The site on this MmcQ/YjbR family protein from Eubacteriales mixes two kinds of chemistry. Its helices expose methionine, isoleucine and leucine side chains among carboxylates and lysines, so a binder must cover greasy surface without leaving the neighbouring charges buried and unpaired.

Target sequence: MNRSELEKFISDNYVCTSDFPWMQYPNFRVFRHPNNKKWFAVIMDIPKNKIGLPSDDIISVVNLKSDPIMVGSLLRENGFYPAYHMTKSSWISVVLEGSADDEKIKMLLDISFEATAVK

Starting nanobody: EVQLLESGGGEVQPGGSLRLSCAASGFTFSSHAMSWYRQAPGKQREWVSTINSKGRTIYAESVKGRFTISRDNAKNTLYLQMSSLRAEDTAVYYCAATMFVYTDPSEDDDTFKYYWGQGTLVTVKP

Predicted starting complex, target first:
């Protein structure tokens, strides 16, 4: 699932708003709960070296929120990296079109959405 | 008050199978994601699998294809069917509900609250 497909999936399946809050990073898109404005997904196109990989190639990543023990376990798997641009203890970066399959990404998205849906 | 009670642990030979159960009370079980975690002696606790309220599942790669998480909302019970067990699966297995704890308005200060059972020991003999 590429970035455009993920963006459509989120918009079609979640009650959310989105915006581009960083003028200097115009492709960084934040998906939010409408009622509390909390972020549940952040999609970014970044050079691989921003997540510690030895390349300047541009990749798409999604940041998703999860409990710290699950984050620690996922970091031992391919396709998961310490969260870029966010708190690393409860957020994780997932490389799109990488080792994490679509069903894993969709479940992680559900987890992040539920974790941030506080009223 | 949230209560989670695990059962079904025991000793098994390599390649064997066990089914763990977790009886839940004190919250609306059918509306919450439920998870299994495990802790081997001298190791940090690690995540095994999660099932959400819609029945969607996710597994750690180390157990994918060998373990199956399921739930029975009528009985408020979470299950873990374990097969093809290996020595590295030896651990105390914990049923968990992870709930978001309301904190300061900053998103970075939010925390998760874990509700744990007492655990059930699974020993895979060498």

Numbering runs sequentially along each chain rather than by an antibody scheme. All structures and outcomes here are a model's predictions, and none has been checked by experiment.

At the start, the binder's Trp47 and Ile58 meet the hydrophobic surface around target Met70, while its CDR3 residues Phe112 and Tyr114 lie along target Lys65 to Ile69. This design is the first incumbent, and mutations are carried forward only when a trial improves on the incumbent.

## Trial 1: position 53

Ser53 to Arg, in CDR2, scores about level with the incumbent and is not kept. Serine and arginine alike only graze target Glu114, so the new charge finds no firm partner. The binder's Arg56 loses its salt bridge to target Asp110, at no evident net cost.

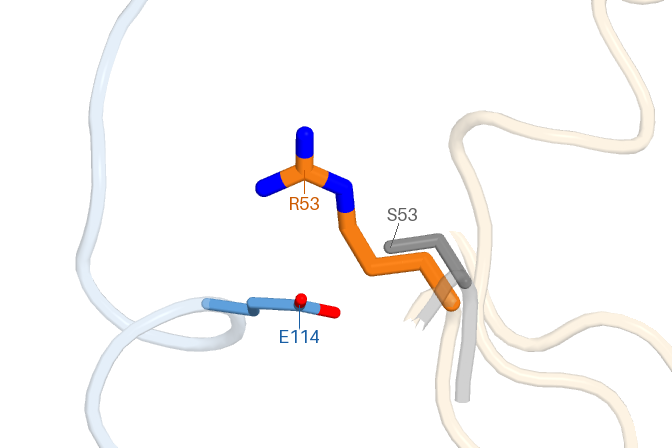
Ser53 to Arg beside target Glu114, with the old side chain gray, the new one orange and the target blue. Dashes in these pictures mark polar contacts in a single prediction; the text goes by what most predictions agree on, which may be fewer bonds.

## Trial 2: positions 102, 106 and 108

Tyr102 to Pro, Ser106 to Asn and Asp108 to Val together give a predicted gain and enter the incumbent. None of these CDR3 positions holds a steady target contact before or after, and binder Arg56 loses its bridge to target Asp110, so the contacts do not explain the result. A change in the loop's preferred shape is one possibility.

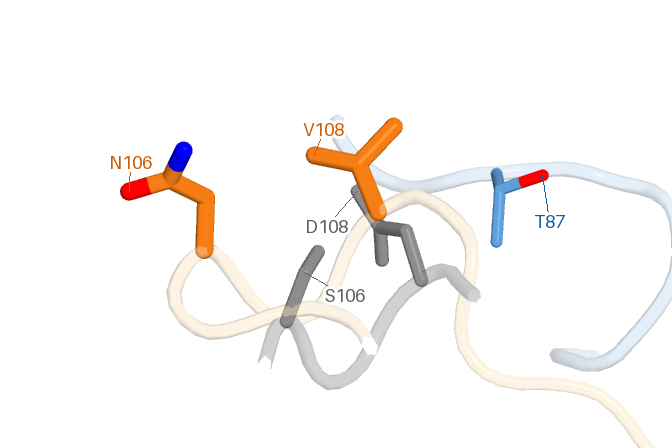
Asp108 to Val and Ser106 to Asn, with target Thr87.

## Trial 3: position 52

With Asn52 to Ser, the design is less likely to bind, by the model. Serine preserves this CDR2 position's hydrogen bond to target Asp110 and adds packing there and against Met107. The cost may lie farther off: although binder Arg56 regains its bridge, binder Tyr59 loses a backbone hydrogen bond to target Lys104, and binder Lys64 gives up its salt bridge with target Asp101 and sits near the like charge of Lys104.

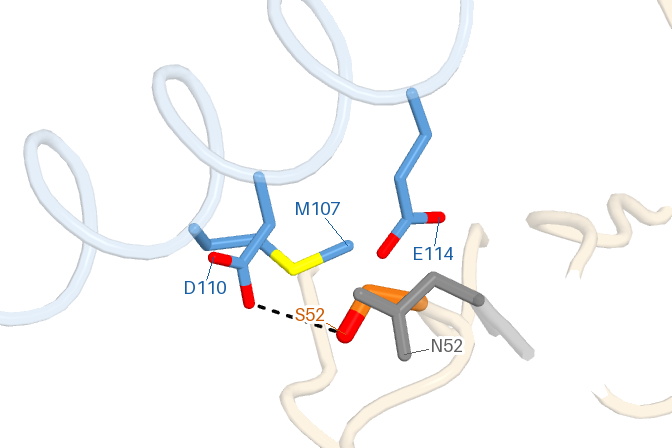
Asn52 to Ser among target Met107, Asp110 and Glu114.

## Trial 4: positions 107, 112 and 114

Glu107 to His, Phe112 to Tyr and Tyr114 to Lys, all in CDR3, are predicted to destabilize the complex. Histidine loses the glutamate's contact with target Lys38, and Tyr112 keeps target Ser66 and Asp67 but not Lys65, Pro68 or Ala115. Lys114 makes a salt bridge with target Asp67 but gives up the tyrosine's packing on Ile69 and its hydrogen bond to that residue's backbone. One ion pair apparently cannot repay the combined losses.

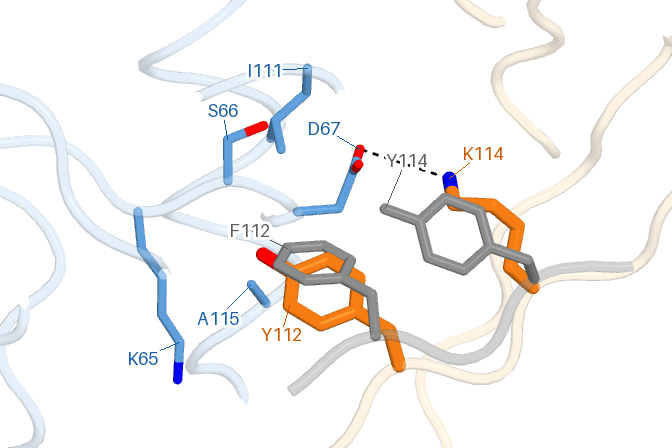
Phe112 to Tyr and Tyr114 to Lys near target Lys65, Ser66, Asp67 and Ala115, with the old binder laid onto the new pose.

## Trial 5: positions 56 and 104

Arg56 to Thr with Asp104 to Ser scores above the incumbent, and both are carried forward. In CDR2, the arginine only brushes target Lys106 and Asp110, whereas threonine rests against Met107 and Asp110 and hydrogen bonds to the latter. The binder's Asn52 and Ile58 also pick up target Glu114 and Ile111, respectively, and its Ser31 gains a backbone hydrogen bond to target Lys119. Position 104 in CDR3 hardly reaches target Lys38 either way, making threonine the likelier contributor, though it is not tested alone.

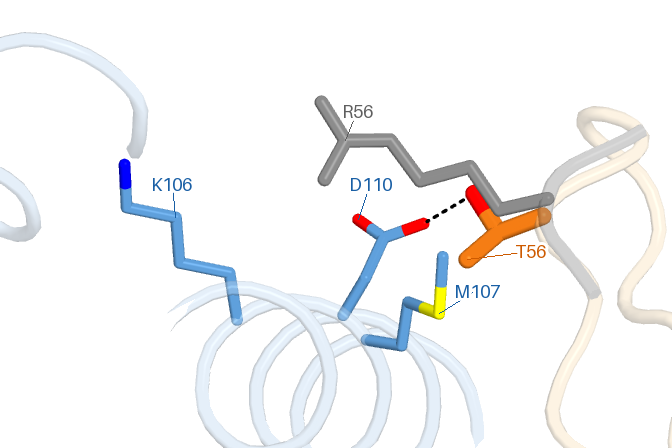
Arg56 to Thr, with target Lys106, Met107 and Asp110.

## Trial 6: positions 53 and 58

Ser53 to Asn and Ile58 to Phe bring a large predicted loss. In the incumbent, Ser53 now hydrogen bonds to target Glu114 through both backbone and side chain, and asparagine keeps neither bond. Phenylalanine retains most of the isoleucine's partners but loses target Met70, while binder Thr50 comes off target Ile111. The bulkier ring may lift CDR2 from the helix, but the two mutations cannot be separated.

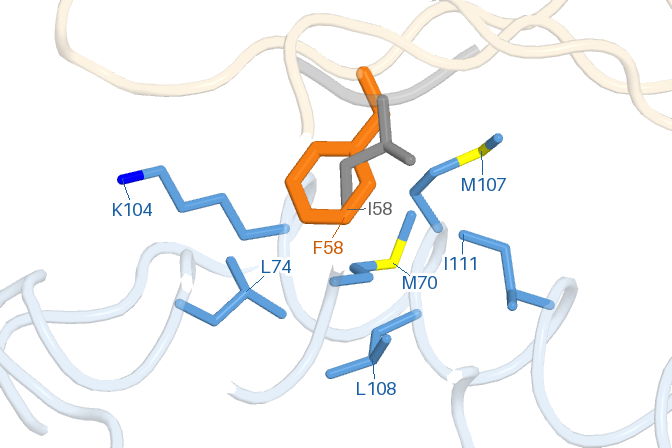
Ile58 to Phe amid target Met70, Leu74, Lys104, Met107, Leu108 and Ile111.

## Trial 7: positions 54 and 59

The CDR2 pair Lys54 to Leu and Tyr59 to Arg scores below the incumbent. Leucine cannot replace the lysine's salt bridge to target Asp110, while position 59 keeps its backbone hydrogen bond to target Lys104. The missing charge is a plausible cause, alongside lost packing of binder Thr50 on target Ile111 and binder Asn52 on target Glu114.

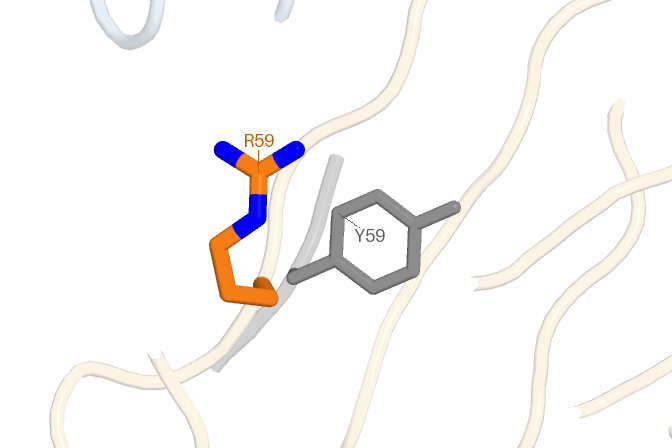
Tyr59 to Arg, with no target residue close enough to draw.

## Trial 8: positions 54, 58 and 114

Lys54 to Arg, Ile58 to Met and Tyr114 to Lys make the design far less likely to bind, by the model. The binder can no longer be placed reliably, so there are no new contacts to read. The original residues hold target Asp110, the patch around Met107, and Asp67 to Ile69, respectively, and disturbing all three may be too much.

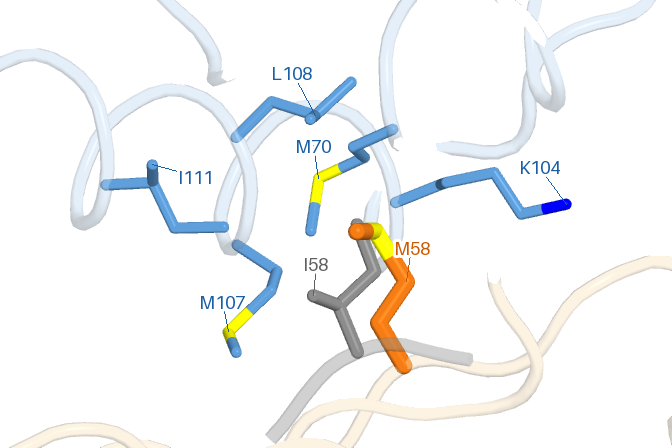
Ile58 to Met, with target Met70, Lys104, Met107, Leu108 and Ile111.

## Trial 9: positions 56, 57 and 112

Thr56 to Arg, Thr57 to Val and Phe112 to Asp score far below the incumbent. No trustworthy pose emerges, leaving only the old contacts to reason from. Thr57 scarcely meets the target, but Thr56 fits against target Met107 and Asp110, and Phe112 covers target Lys65 to Pro68 and Ser90. An aspartate there would remove that cover and could be repelled by target Asp67.

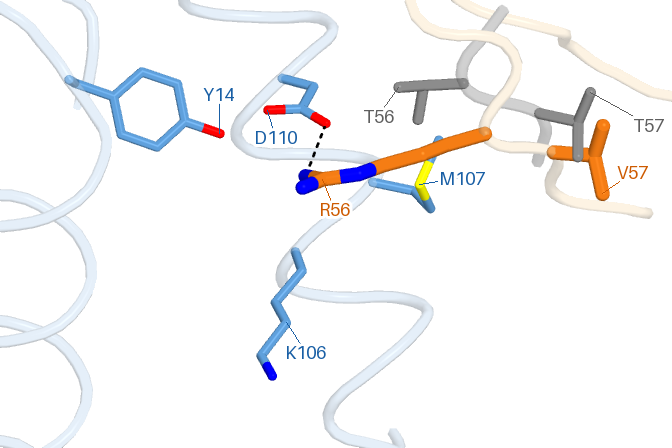
Thr56 to Arg and Thr57 to Val, with target Tyr14, Lys106, Met107 and Asp110.

## Trial 10: positions 53 and 109

Combining Ser53 to Arg with Asp109 to Gly gives a predicted loss. Arginine trades the serine's hydrogen bonds to target Glu114 for a salt bridge, and glycine drops a CDR3 hydrogen bond to target Thr87. Since arginine alone is neutral in trial 1, suspicion falls on the glycine, although that comparison involves an earlier incumbent.

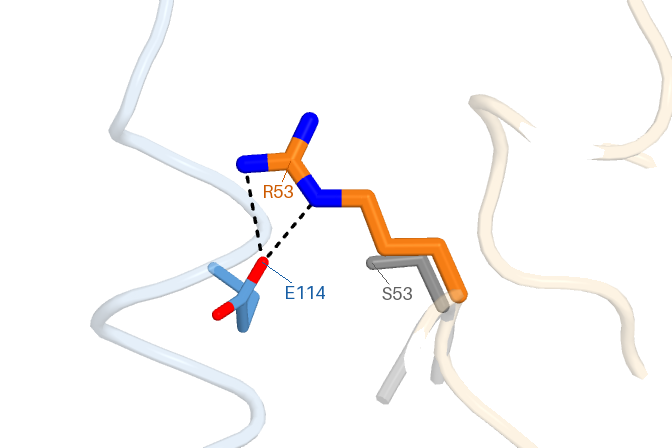
Ser53 to Arg, shown with target Glu114.

## Trial 11: positions 52, 98 and 106

Asn52 to Arg, Thr98 to Met and Asn106 to Gln are predicted to destabilize the complex severely. Arginine forms a salt bridge with target Asp110 but leaves Glu114, and methionine touches target Asp67 just as threonine does. Glutamine loses the backbone hydrogen bond that Asn106 by now makes to target Lys38. Binder Trp47 and Thr50 also lose target Leu74 and Ile111, respectively, suggesting a disturbance that reaches the hydrophobic patch.

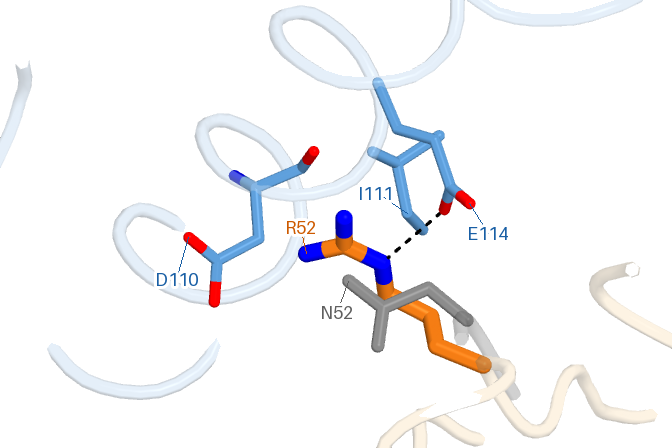
Asn52 to Arg beside target Asp110, Ile111 and Glu114.

## Trial 12: position 100

Phe100 to Leu is predicted to stabilize the complex and joins the incumbent. Phenylalanine lies against target Lys65, Ala115 and Thr116, whereas leucine keeps Thr116 and reaches Val118. Farther along CDR3, Pro102 now meets target Val118 and Thr103 gains a backbone hydrogen bond to target Lys38, though Ser31 in CDR1 loses its bond. The smaller hydrophobe seems to let CDR3 settle more closely.

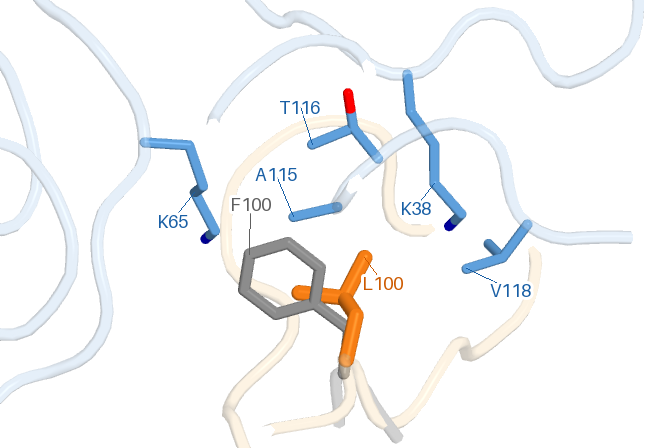
Phe100 to Leu, with target Lys38, Lys65, Ala115, Thr116 and Val118.

## Trial 13: positions 33, 56 and 108

Ala33 to His, Thr56 to Tyr and Val108 to Ile score below the incumbent. In CDR1, histidine keeps the backbone hydrogen bond to target Glu114 and adds contact with Ile111. Val108 now sits against target Trp39 and Trp91, with backbone hydrogen bonds to Lys65 and Trp91, and isoleucine preserves all of this. The clearest local loss is at Tyr56, which abandons target Asp110 and only skims Met107, perhaps because the ring is too large.

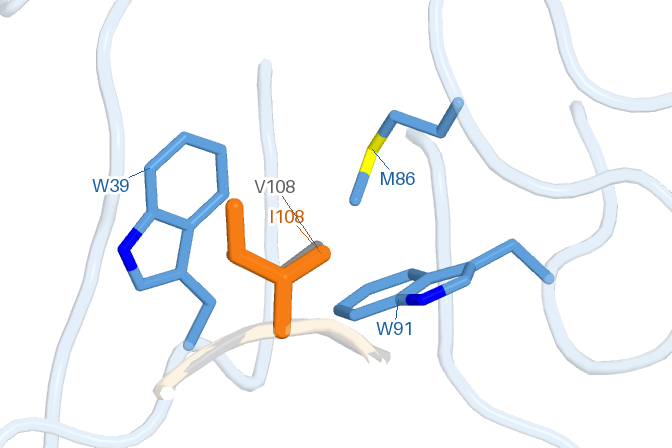
Val108 to Ile near target Trp39, Met86 and Trp91.

## Trial 14: position 53

Ser53 to Lys leaves the prediction essentially unchanged, so serine stays. A salt bridge replaces the hydrogen bonds to target Glu114, while neighbouring binder Lys54 loses its own bridge to target Asp110. The exchanges appear to cancel.

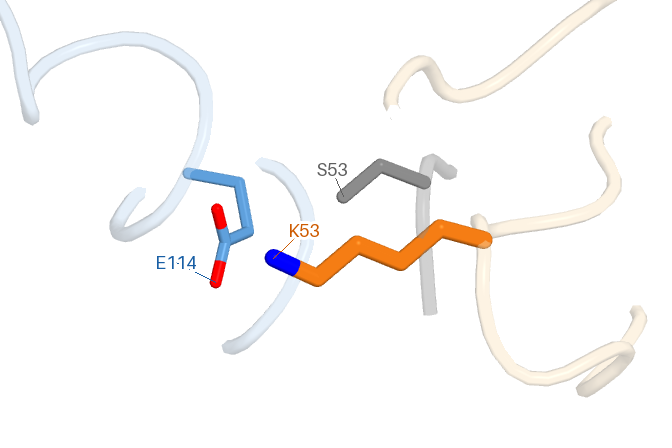
Ser53 to Lys beside target Glu114.

## Trial 15: positions 52 and 103

After Asn52 to Val and Thr103 to Trp, the model finds binding less likely. Valine contacts target Ile111 and Glu114, but its side chain cannot hydrogen bond to Asp110. Tryptophan finds no lasting partner, and the backbone bond to target Lys38 disappears. Either lost bond could matter, as could the reduced packing of binder Trp47.

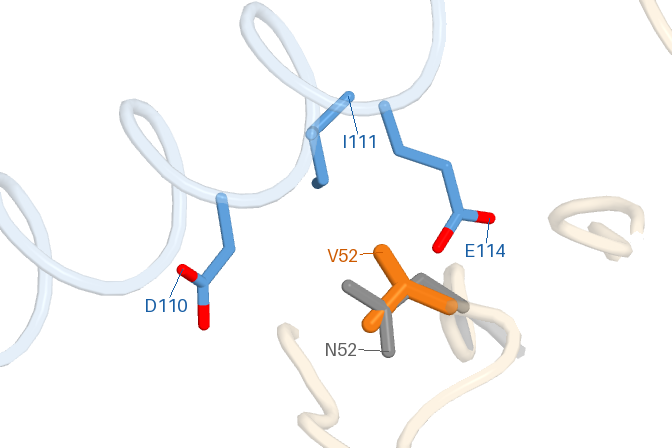
Asn52 to Val, with target Asp110, Ile111 and Glu114.

## Trial 16: positions 33 and 103

Ala33 to Asn with Thr103 to Asp is a predicted loss. The two positions give up their backbone hydrogen bonds, to target Glu114 and Lys38 respectively, and the aspartate forms no salt bridge with that lysine. Binder Leu100 and Pro102 also leave target Val118, suggesting that CDR3 has shifted.

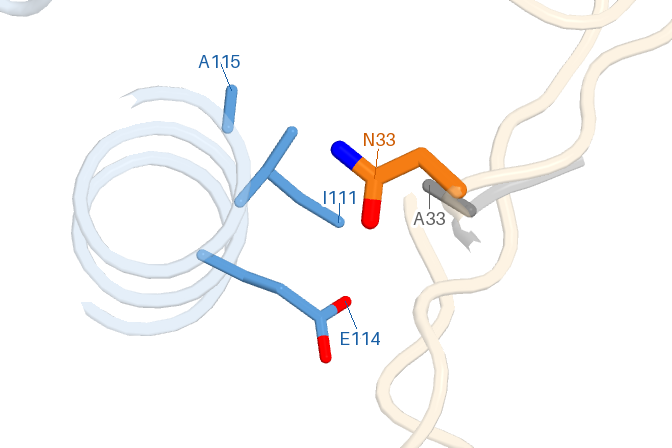
Ala33 to Asn near target Ile111, Glu114 and Ala115.

## The resulting design

The best design comes from trial 12 and scores far above the start, with a confidently predicted interface. It carries Arg56 to Thr, Phe100 to Leu, Tyr102 to Pro, Asp104 to Ser, Ser106 to Asn and Asp108 to Val.

Final sequence: EVQLLESGGGEVQPGGSLRLSCAASGFTFSSHAMSWYRQAPGKQREWVSTINSKGTTIYAESVKGRFTISRDNAKNTLYLQMSSLRAEDTAVYYCAATMLVPTSPNEVDDTFKYYWGQGTLVTVKP

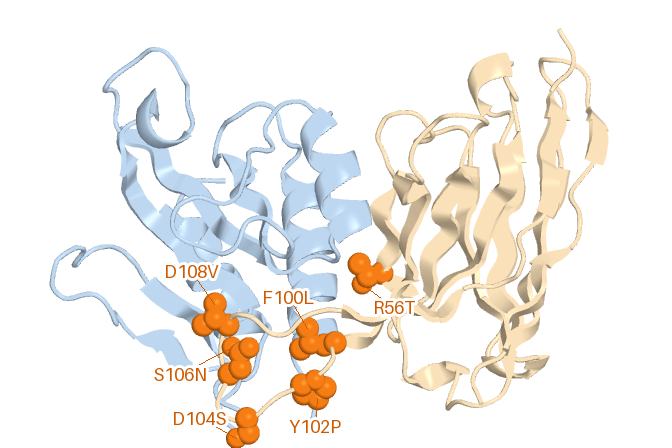
The final complex, with the target pale blue, the binder pale orange and side chains that differ from the start as orange spheres.

## What this target wants

Along the target helix bearing Met107, Asp110, Ile111 and Glu114, the predictions favor compact hydrogen-bonding side chains in CDR2, namely Asn52 and Thr56, with Lys54 supplying charge and Ile58 branched hydrophobic bulk. Binder position 53 is more tolerant, accepting a basic residue without benefit. Beside these, the unmutated framework aromatics Tyr37, Trp47 and Trp116 cover the surface around target Ile69.

In CDR3, the favored designs keep Phe112 and Tyr114 over target Lys65 to Ile69 and place leucine rather than phenylalanine at 100, with Pro102 beside it on target Val118. Binder Val108 meets the two target tryptophans, Thr103 and Asn106 make backbone bonds to target Lys38, and the binder's acidic Glu107, Asp109 and Asp110 pair with target Arg32, Thr87 and Lys38, respectively.

The predictions disfavor shortening binder Asn52 to serine. Less certainly, because these mutations come in groups, they also disfavor bulky residues at 52, 56 or 58, charges in place of the aromatics at 112 and 114, and replacements for Thr103. Close fit and preserved hydrogen bonds appear to count for more here than an added salt bridge.